# Recognizing a LuxR-type helix-turn-helix domain with an antibody Fv

A helix-borne glutamate, with an arginine close by and nonpolar side chains around it, lies at the centre of this site. It belongs to the target, an HTH luxR-type domain-containing protein from Actinomycetes. Every structure and binding outcome here comes from computation rather than measurement.

Target sequence: MQLAAAGHTVLPPGTAKGLLAGVARSALPDGLTARDVEVLTCLGEGLSNAQIGARLHLTEQTVKGYVSRVLTKLGCTNRTQAGLLAQRYGLGSD

Starting Fv: VH: QVQLQQSGPELVRPGVSVKISCKGSGYTSTSLWTHWVKQSHAESLEWIGVIRSNGRYTNYNQKFKDKATMTVDISSSTAYLELARLTSEDSAIYYCARGVTLFSPNDYWGQGTLVTVSS VL: DIVMTQTPKFLLVSAGDKVTITCKASQSIDKDLTWYQQKPGQSPKLLIYYASKRHTGVPDRFTGSGYGTDFTFTISTVQAEDLAVYFCQQVYKLPLTFGGGTKVEIK

Structure prediction before any mutation:
Amino acid sequence: MQLAAAGHTVLPPGTAKGLLAGVARSALPDGLTARDVEVLTCLGEGLSNAQIGARLHLTEQTVKGYVSRVLTKLGCTNRTQAGLLAQRYGLGSD
Amino acid sequence: QVQLQQSGPELVRPGVSVKISCKGSGYTSTSLWTHWVKQSHAESLEWIGVIRSNGRYTNYNQKFKDKATMTVDISSSTAYLELARLTSEDSAIYYCARGVTLFSPNDYWGQGTLVTVSS
Amino acid sequence: DIVMTQTPKFLLVSAGDKVTITCKASQSIDKDLTWYQQKPGQSPKLLIYYASKRHTGVPDRFTGSGYGTDFTFTISTVQAEDLAVYFCQQVYKLPLTFGGGTKVEIK
């Protein structure tokens, strides 16, 4: 699934939205842990928090925390934005 | 159960390239990560990089960026490591390892591929 | 890159002895540390992940602990079949990095 579900009013250039528009071919931002990359990968695959928990052997509550952290680190306002960003880096499904 | 079978030993001269294969079986999740690891001697393991099973994401240790190229053939569940312009410093055992996640990755290891670079 | 400093490099022990191996990370890696065993002529084998969780089938004598930068791996009563090289690996941040290894020999 490639479509963004949530609109955002405006993001400054150089934010997550700017990165989605112009940076699909560059490396992920510094500061992501391997666990952040794995959670981002799951978001790119469109998994729910329950599904991420099952895959990573984490509780759904723990997954909520990791997802929030990934959104913050990427400057994303919702998981749909993060999922689209993941796919641009090759971390989602086809 | 996942099994990883690597291609056989390589004895090559300096300057050539080699391509090592790592074929998976046992049918696991499409979200698998394949790591490549170099062992120059018994007490030296170096992480070369990781490639996602869809072949679209790679991350290389910067030390190996100009030496190694990782690819995947999705249809055959085979990962490849190509080593370019070999020198004696490249002589080592090369392992593939596969895990479901990056942070708890390496449940399964191939048997290793010995690469010997001789003049 | 996160540097993993593993000590000691070599241990010669008797069967029944306690073995203690440490790894220090150059920065916090939370609990994202893995311990491998490599017996002569074999591939590395996962023993401990997430600093302290034993992988399936790993005997109780193998334990791990630690958080942040200081990690410890222990074999409570070493057995002859534990002759191997042991490695830590941080799995916190790419590139993933190994410690320098500890060779354990049994008298």

Numbering runs sequentially along each chain and follows no antibody scheme. In the starting model the central glutamate, target E38, meets heavy W33 and the CDR-H3 loop. On either side, heavy R52 forms a salt bridge with target E45, and light D32 with target R35.

## Heavy W33F

Heavy W33F is predicted to weaken affinity sharply. The CDR-H1 tryptophan hydrogen-bonds to target E38 and rests against target T41, whereas the mutant cannot be placed reliably. Phenylalanine is smaller and lacks the ring NH, though neither difference can be singled out as the cause.

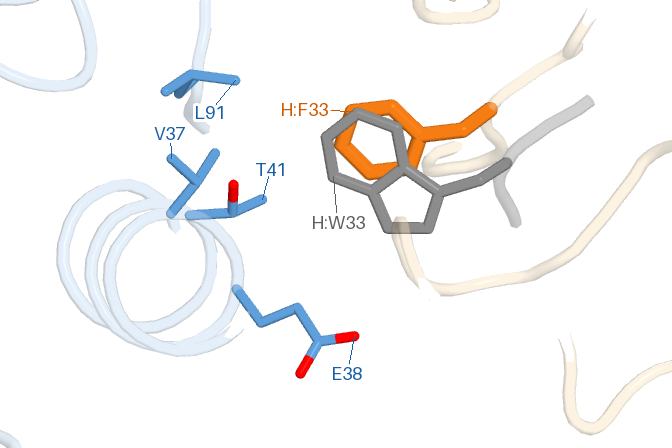
Heavy W33F beside target V37, E38, T41 and L91, with the old side chain gray, the new one orange and target residues blue. Only one of the repeated predictions is pictured each time, with dashes for its possible hydrogen bonds; the text goes by what most predictions agree on, which may be fewer bonds.

## Heavy L102E

The likely reading of heavy L102E is a large loss in predicted affinity. This CDR-H3 leucine lies against target A34 and V37 while its backbone hydrogen-bonds to target E38. No dependable binding mode emerges with glutamate, whose charge presumably suits neither the nonpolar patch nor the neighbouring acid.

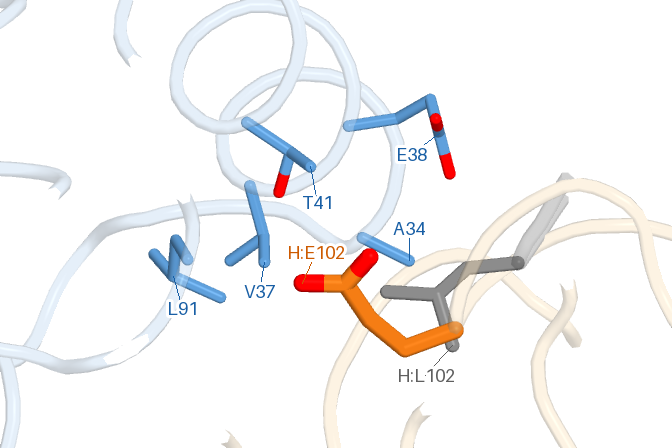
Heavy L102E, laid onto the earlier pose, with target A34, V37 and E38.

## Light K93Q

With light K93Q, the mutant is expected to rank below the current lead. The CDR-L3 lysine only grazes target L32 and A34, and glutamine keeps just the brush with A34. Heavy R52 gains a hydrogen bond to the target G92 backbone. These changes do not readily explain the decline.

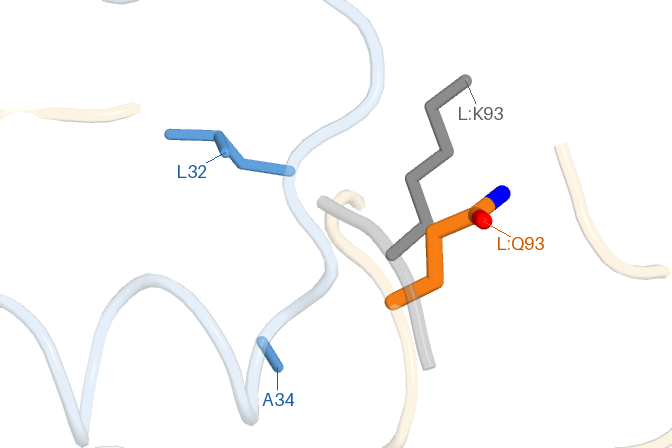
Light K93Q with target L32 and A34.

## Heavy Y57H

In the modelled complex, heavy Y57H binds far less favorably than the current lead. The CDR-H2 tyrosine covers target L28, G90 and L91, but the mutant's placement is uncertain. A smaller, more polar ring probably covers this loop surface poorly.

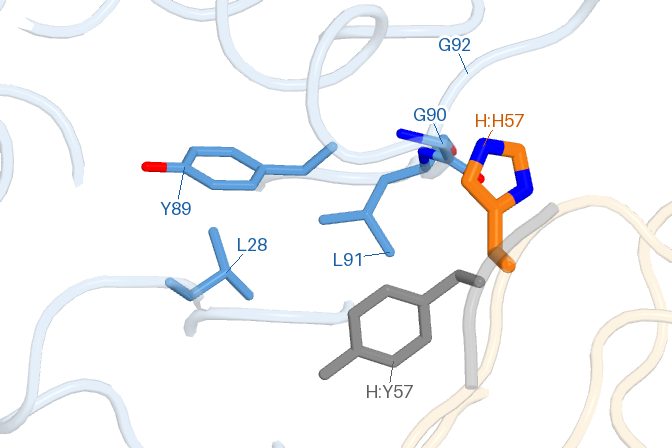
Heavy Y57H, laid onto the earlier pose, with target L28, G90 and L91.

## Heavy V100I

Heavy V100I leaves predicted affinity about where it is and is not retained. Valine and isoleucine alike skim target E38 and R55 from CDR-H3, suggesting that the added carbon has little to engage. Heavy T101 gains contact with target R55, to no evident benefit.

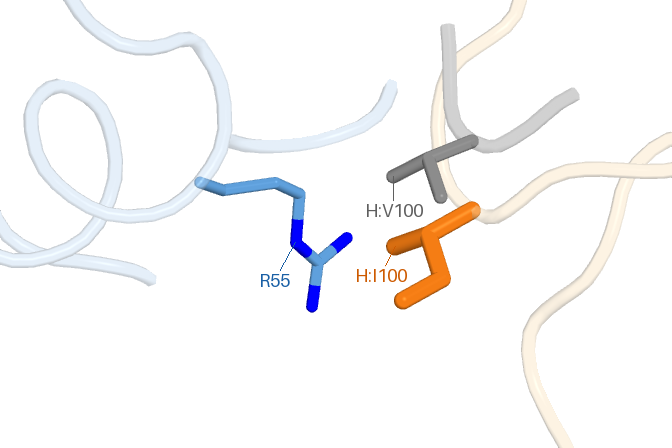
Heavy V100I with target R55.

## Heavy L102R

Heavy L102R probably means a steep loss in computed affinity. Leucine's fit against target A34 and V37 gives way to a complex with no trustworthy geometry. Although arginine could in principle pair with target E38, the position appears to reject a charge of either sign.

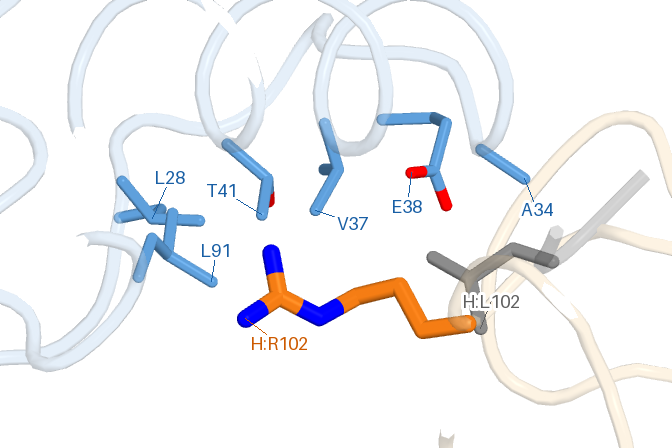
Heavy L102R, laid onto the earlier pose, with target A34, V37 and E38.

## Heavy L102F

With heavy L102F, predicted binding falls below that of the current lead. Phenylalanine preserves contact with target V37 and the backbone hydrogen bond to target E38 but loses target A34, while light Y49 picks up target H57. The penalty is milder than with charged residues, suggesting that nonpolar character helps and leucine's shape fits better.

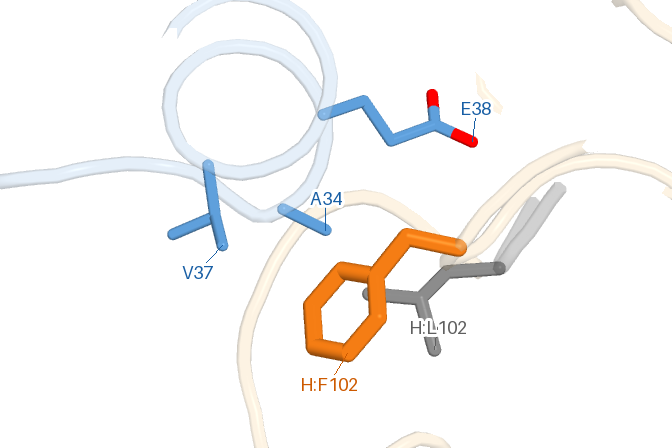
Heavy L102F with target A34, V37 and E38.

## Heavy R52I

In simulation, heavy R52I binds much less favorably than the current lead. The CDR-H2 arginine pairs with target E45, lies along target T41 and L91, and hydrogen-bonds to the latter's backbone. An isoleucine side chain can supply neither polar interaction, which may be why the mutant finds no convincing placement.

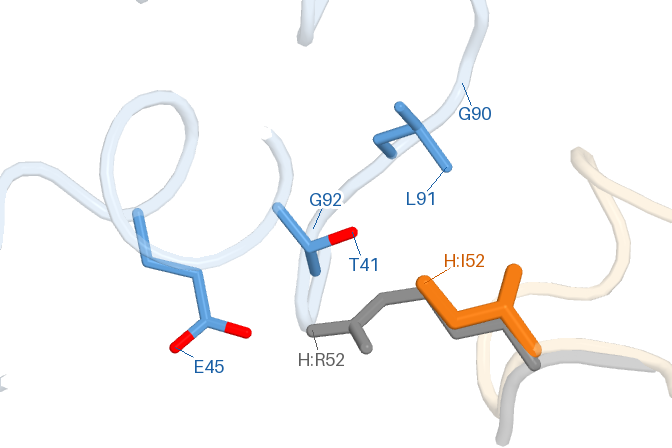
Heavy R52I with target T41, E45 and L91.

## Heavy S31N

Heavy S31N improves predicted affinity, and the mutant replaces the starting design as the current lead. The CDR-H1 serine hydrogen-bonds to target R55, whereas asparagine settles against target E45 and S93.

Heavy N54 now touches and hydrogen-bonds to target D94, heavy T101 trades target E38 for R55, and heavy R52 loses its packing against target L91. The gain may therefore reflect this wider rearrangement as much as the longer amide side chain itself.

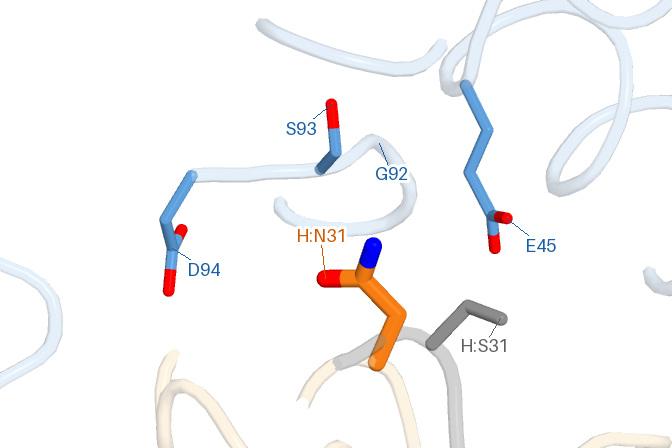
Heavy S31N, with the old binder laid onto the new pose, beside target E45, S93 and D94.

## Heavy Y57I

The expected result of heavy Y57I is a large loss of affinity. Tyrosine lies on the surface around target L28 and L91, while isoleucine leaves the binding mode unresolved. Taken with the histidine mutant, this suggests that neither hydrophobicity nor a small ring can replace the broad phenol.

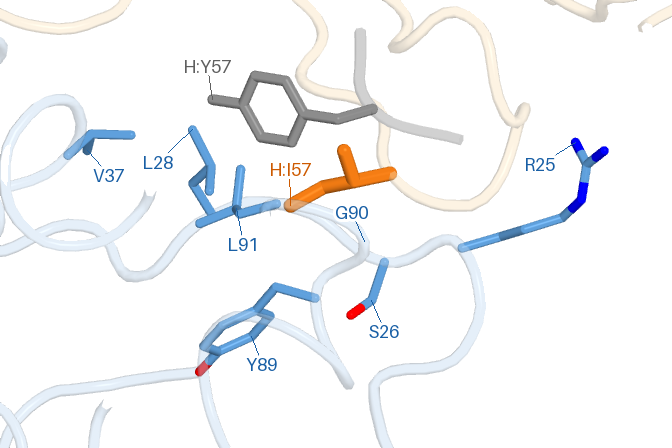
Heavy Y57I with target L28, G90 and L91.

## Light Y50V

With light Y50V, the mutant is predicted to rank behind the current lead. In the lead, this CDR-L2 tyrosine leans on target L58 and hydrogen-bonds to target Y66. Valine makes no lasting contact, probably for want of reach and a hydroxyl, and heavy P105 also parts from target H57.

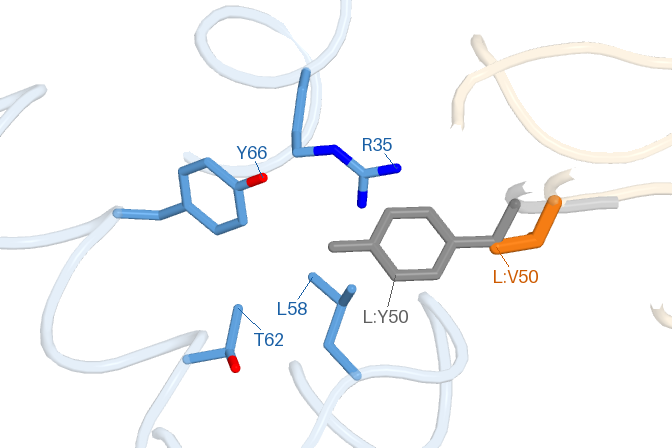
Light Y50V with target L58 and Y66.

## Light D32E

In the computed complex, light D32E binds more favorably than the current lead, so it is carried forward with heavy S31N. The CDR-L1 salt bridge to target R35 survives, and glutamate also lies against that arginine. The extra methylene plausibly adds useful packing, although light L94 loses contact with target A34.

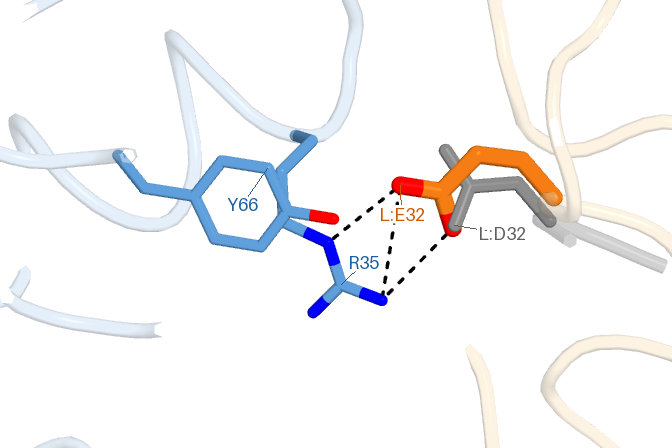
Light D32E with target R35 and Y66.

## Heavy T101G

Heavy T101G greatly weakens modelled affinity. The CDR-H3 threonine sits against target R55 and L56, whereas glycine merely brushes target E38. Heavy L102 loses its packing on target E38, though heavy R52 gains a hydrogen bond to the target G92 backbone. Lost surface and a looser loop may both contribute.

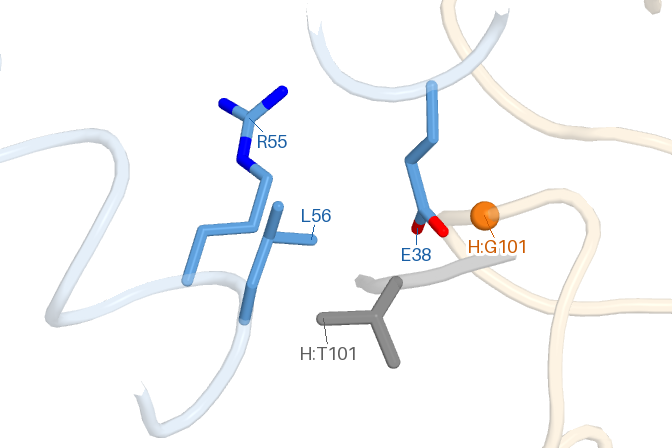
Heavy T101G with target E38, R55 and L56.

## Heavy W33F alongside heavy S31N and light D32E

In this background, heavy W33F reads as a large loss in predicted affinity. Both rings contact target T41 and L91, and heavy R52 even adds packing on target L91 and hydrogen bonds to the target backbone at G90 and G92. The contacts leave the loss unexplained. The current lead already lacks the tryptophan hydrogen bond to target E38, so that bond alone cannot account for the preference.

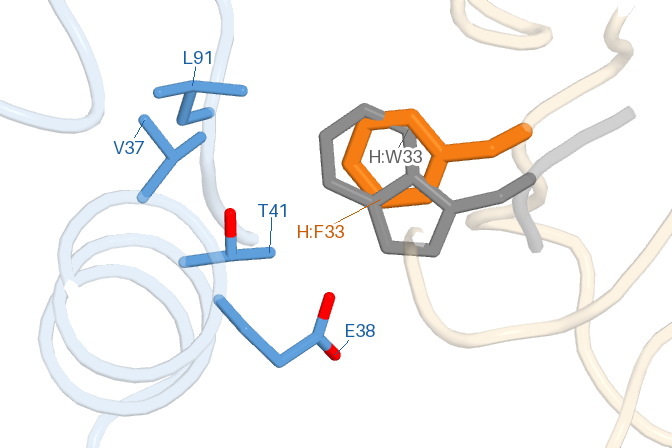
Heavy W33F with target V37, E38, T41 and L91.

## Heavy W33L

With heavy W33L, expected binding ranks far below that of the current lead. Leucine gives up target T41 and L91 and scarcely reaches target E38, and the pose shifts. Heavy N31 leaves target E45, and heavy R52 and N54 lose hydrogen bonds to the target backbone. New contacts of heavy R56 with target S93 and heavy T101 with target E38 do not compensate. The broad indole may help seat the surrounding loops.

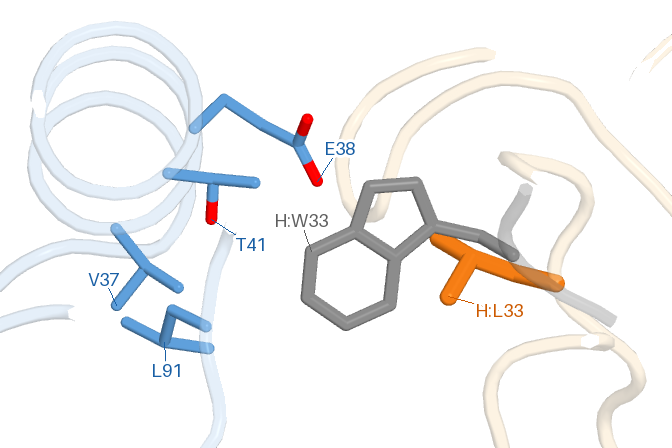
Heavy W33L with target E38, T41 and L91.

## Heavy F103D

In simulation, heavy F103D binds far less favorably than the current lead. The CDR-H3 ring spans target A34, R35 and E38. Aspartate keeps the first two and forms a salt bridge with target R35, but brings negative charge close to target E38.

Elsewhere, heavy W33 and T101 regain target E38 and light Y50 hydrogen-bonds to target R35, while heavy R52, heavy P105 and light E32 lose contacts. Repulsion and lost aromatic surface probably outweigh the new pairing.

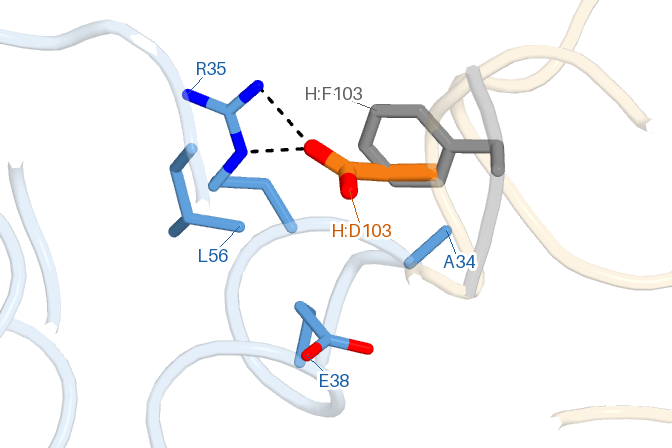
Heavy F103D with target A34, R35 and E38.

## The design carrying heavy S31N and light D32E

The best design overall combines heavy S31N and light D32E. Its predicted binding is far better than that of the starting Fv, and its interface is modelled with moderate confidence.

Final Fv: VH: QVQLQQSGPELVRPGVSVKISCKGSGYTSTNLWTHWVKQSHAESLEWIGVIRSNGRYTNYNQKFKDKATMTVDISSSTAYLELARLTSEDSAIYYCARGVTLFSPNDYWGQGTLVTVSS VL: DIVMTQTPKFLLVSAGDKVTITCKASQSIDKELTWYQQKPGQSPKLLIYYASKRHTGVPDRFTGSGYGTDFTFTISTVQAEDLAVYFCQQVYKLPLTFGGGTKVEIK

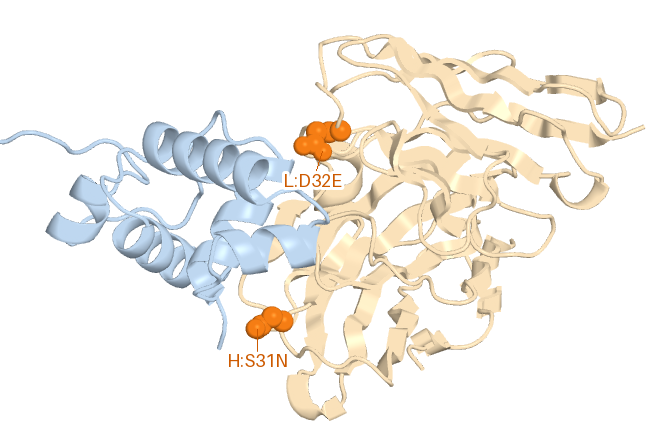
The whole final complex, with the target pale blue, the binder pale orange and the side chains of heavy N31 and light E32 as orange spheres.

## What this target wants from a binder

The predictions favor a largely nonpolar centre around target E38. It needs tryptophan at heavy 33 against target T41 and L91, leucine at heavy 102 on target A34 and V37, and phenylalanine at heavy 103 across target R35 and E38. Heavy T101 extends the packing to target R55 and L56, while tyrosines at heavy 57 and light 50 cover the flanks.

Around this centre they favor polar side chains with sufficient reach: arginine at heavy 52 and asparagine at heavy 31 by target E45, and glutamate at light 32 along target R35. They disfavor charge at heavy 102, an acid at heavy 103, glycine at heavy 101 and smaller replacements for the contacting aromatics. A new salt bridge is not expected to pay if it costs a ring and brings like charges together.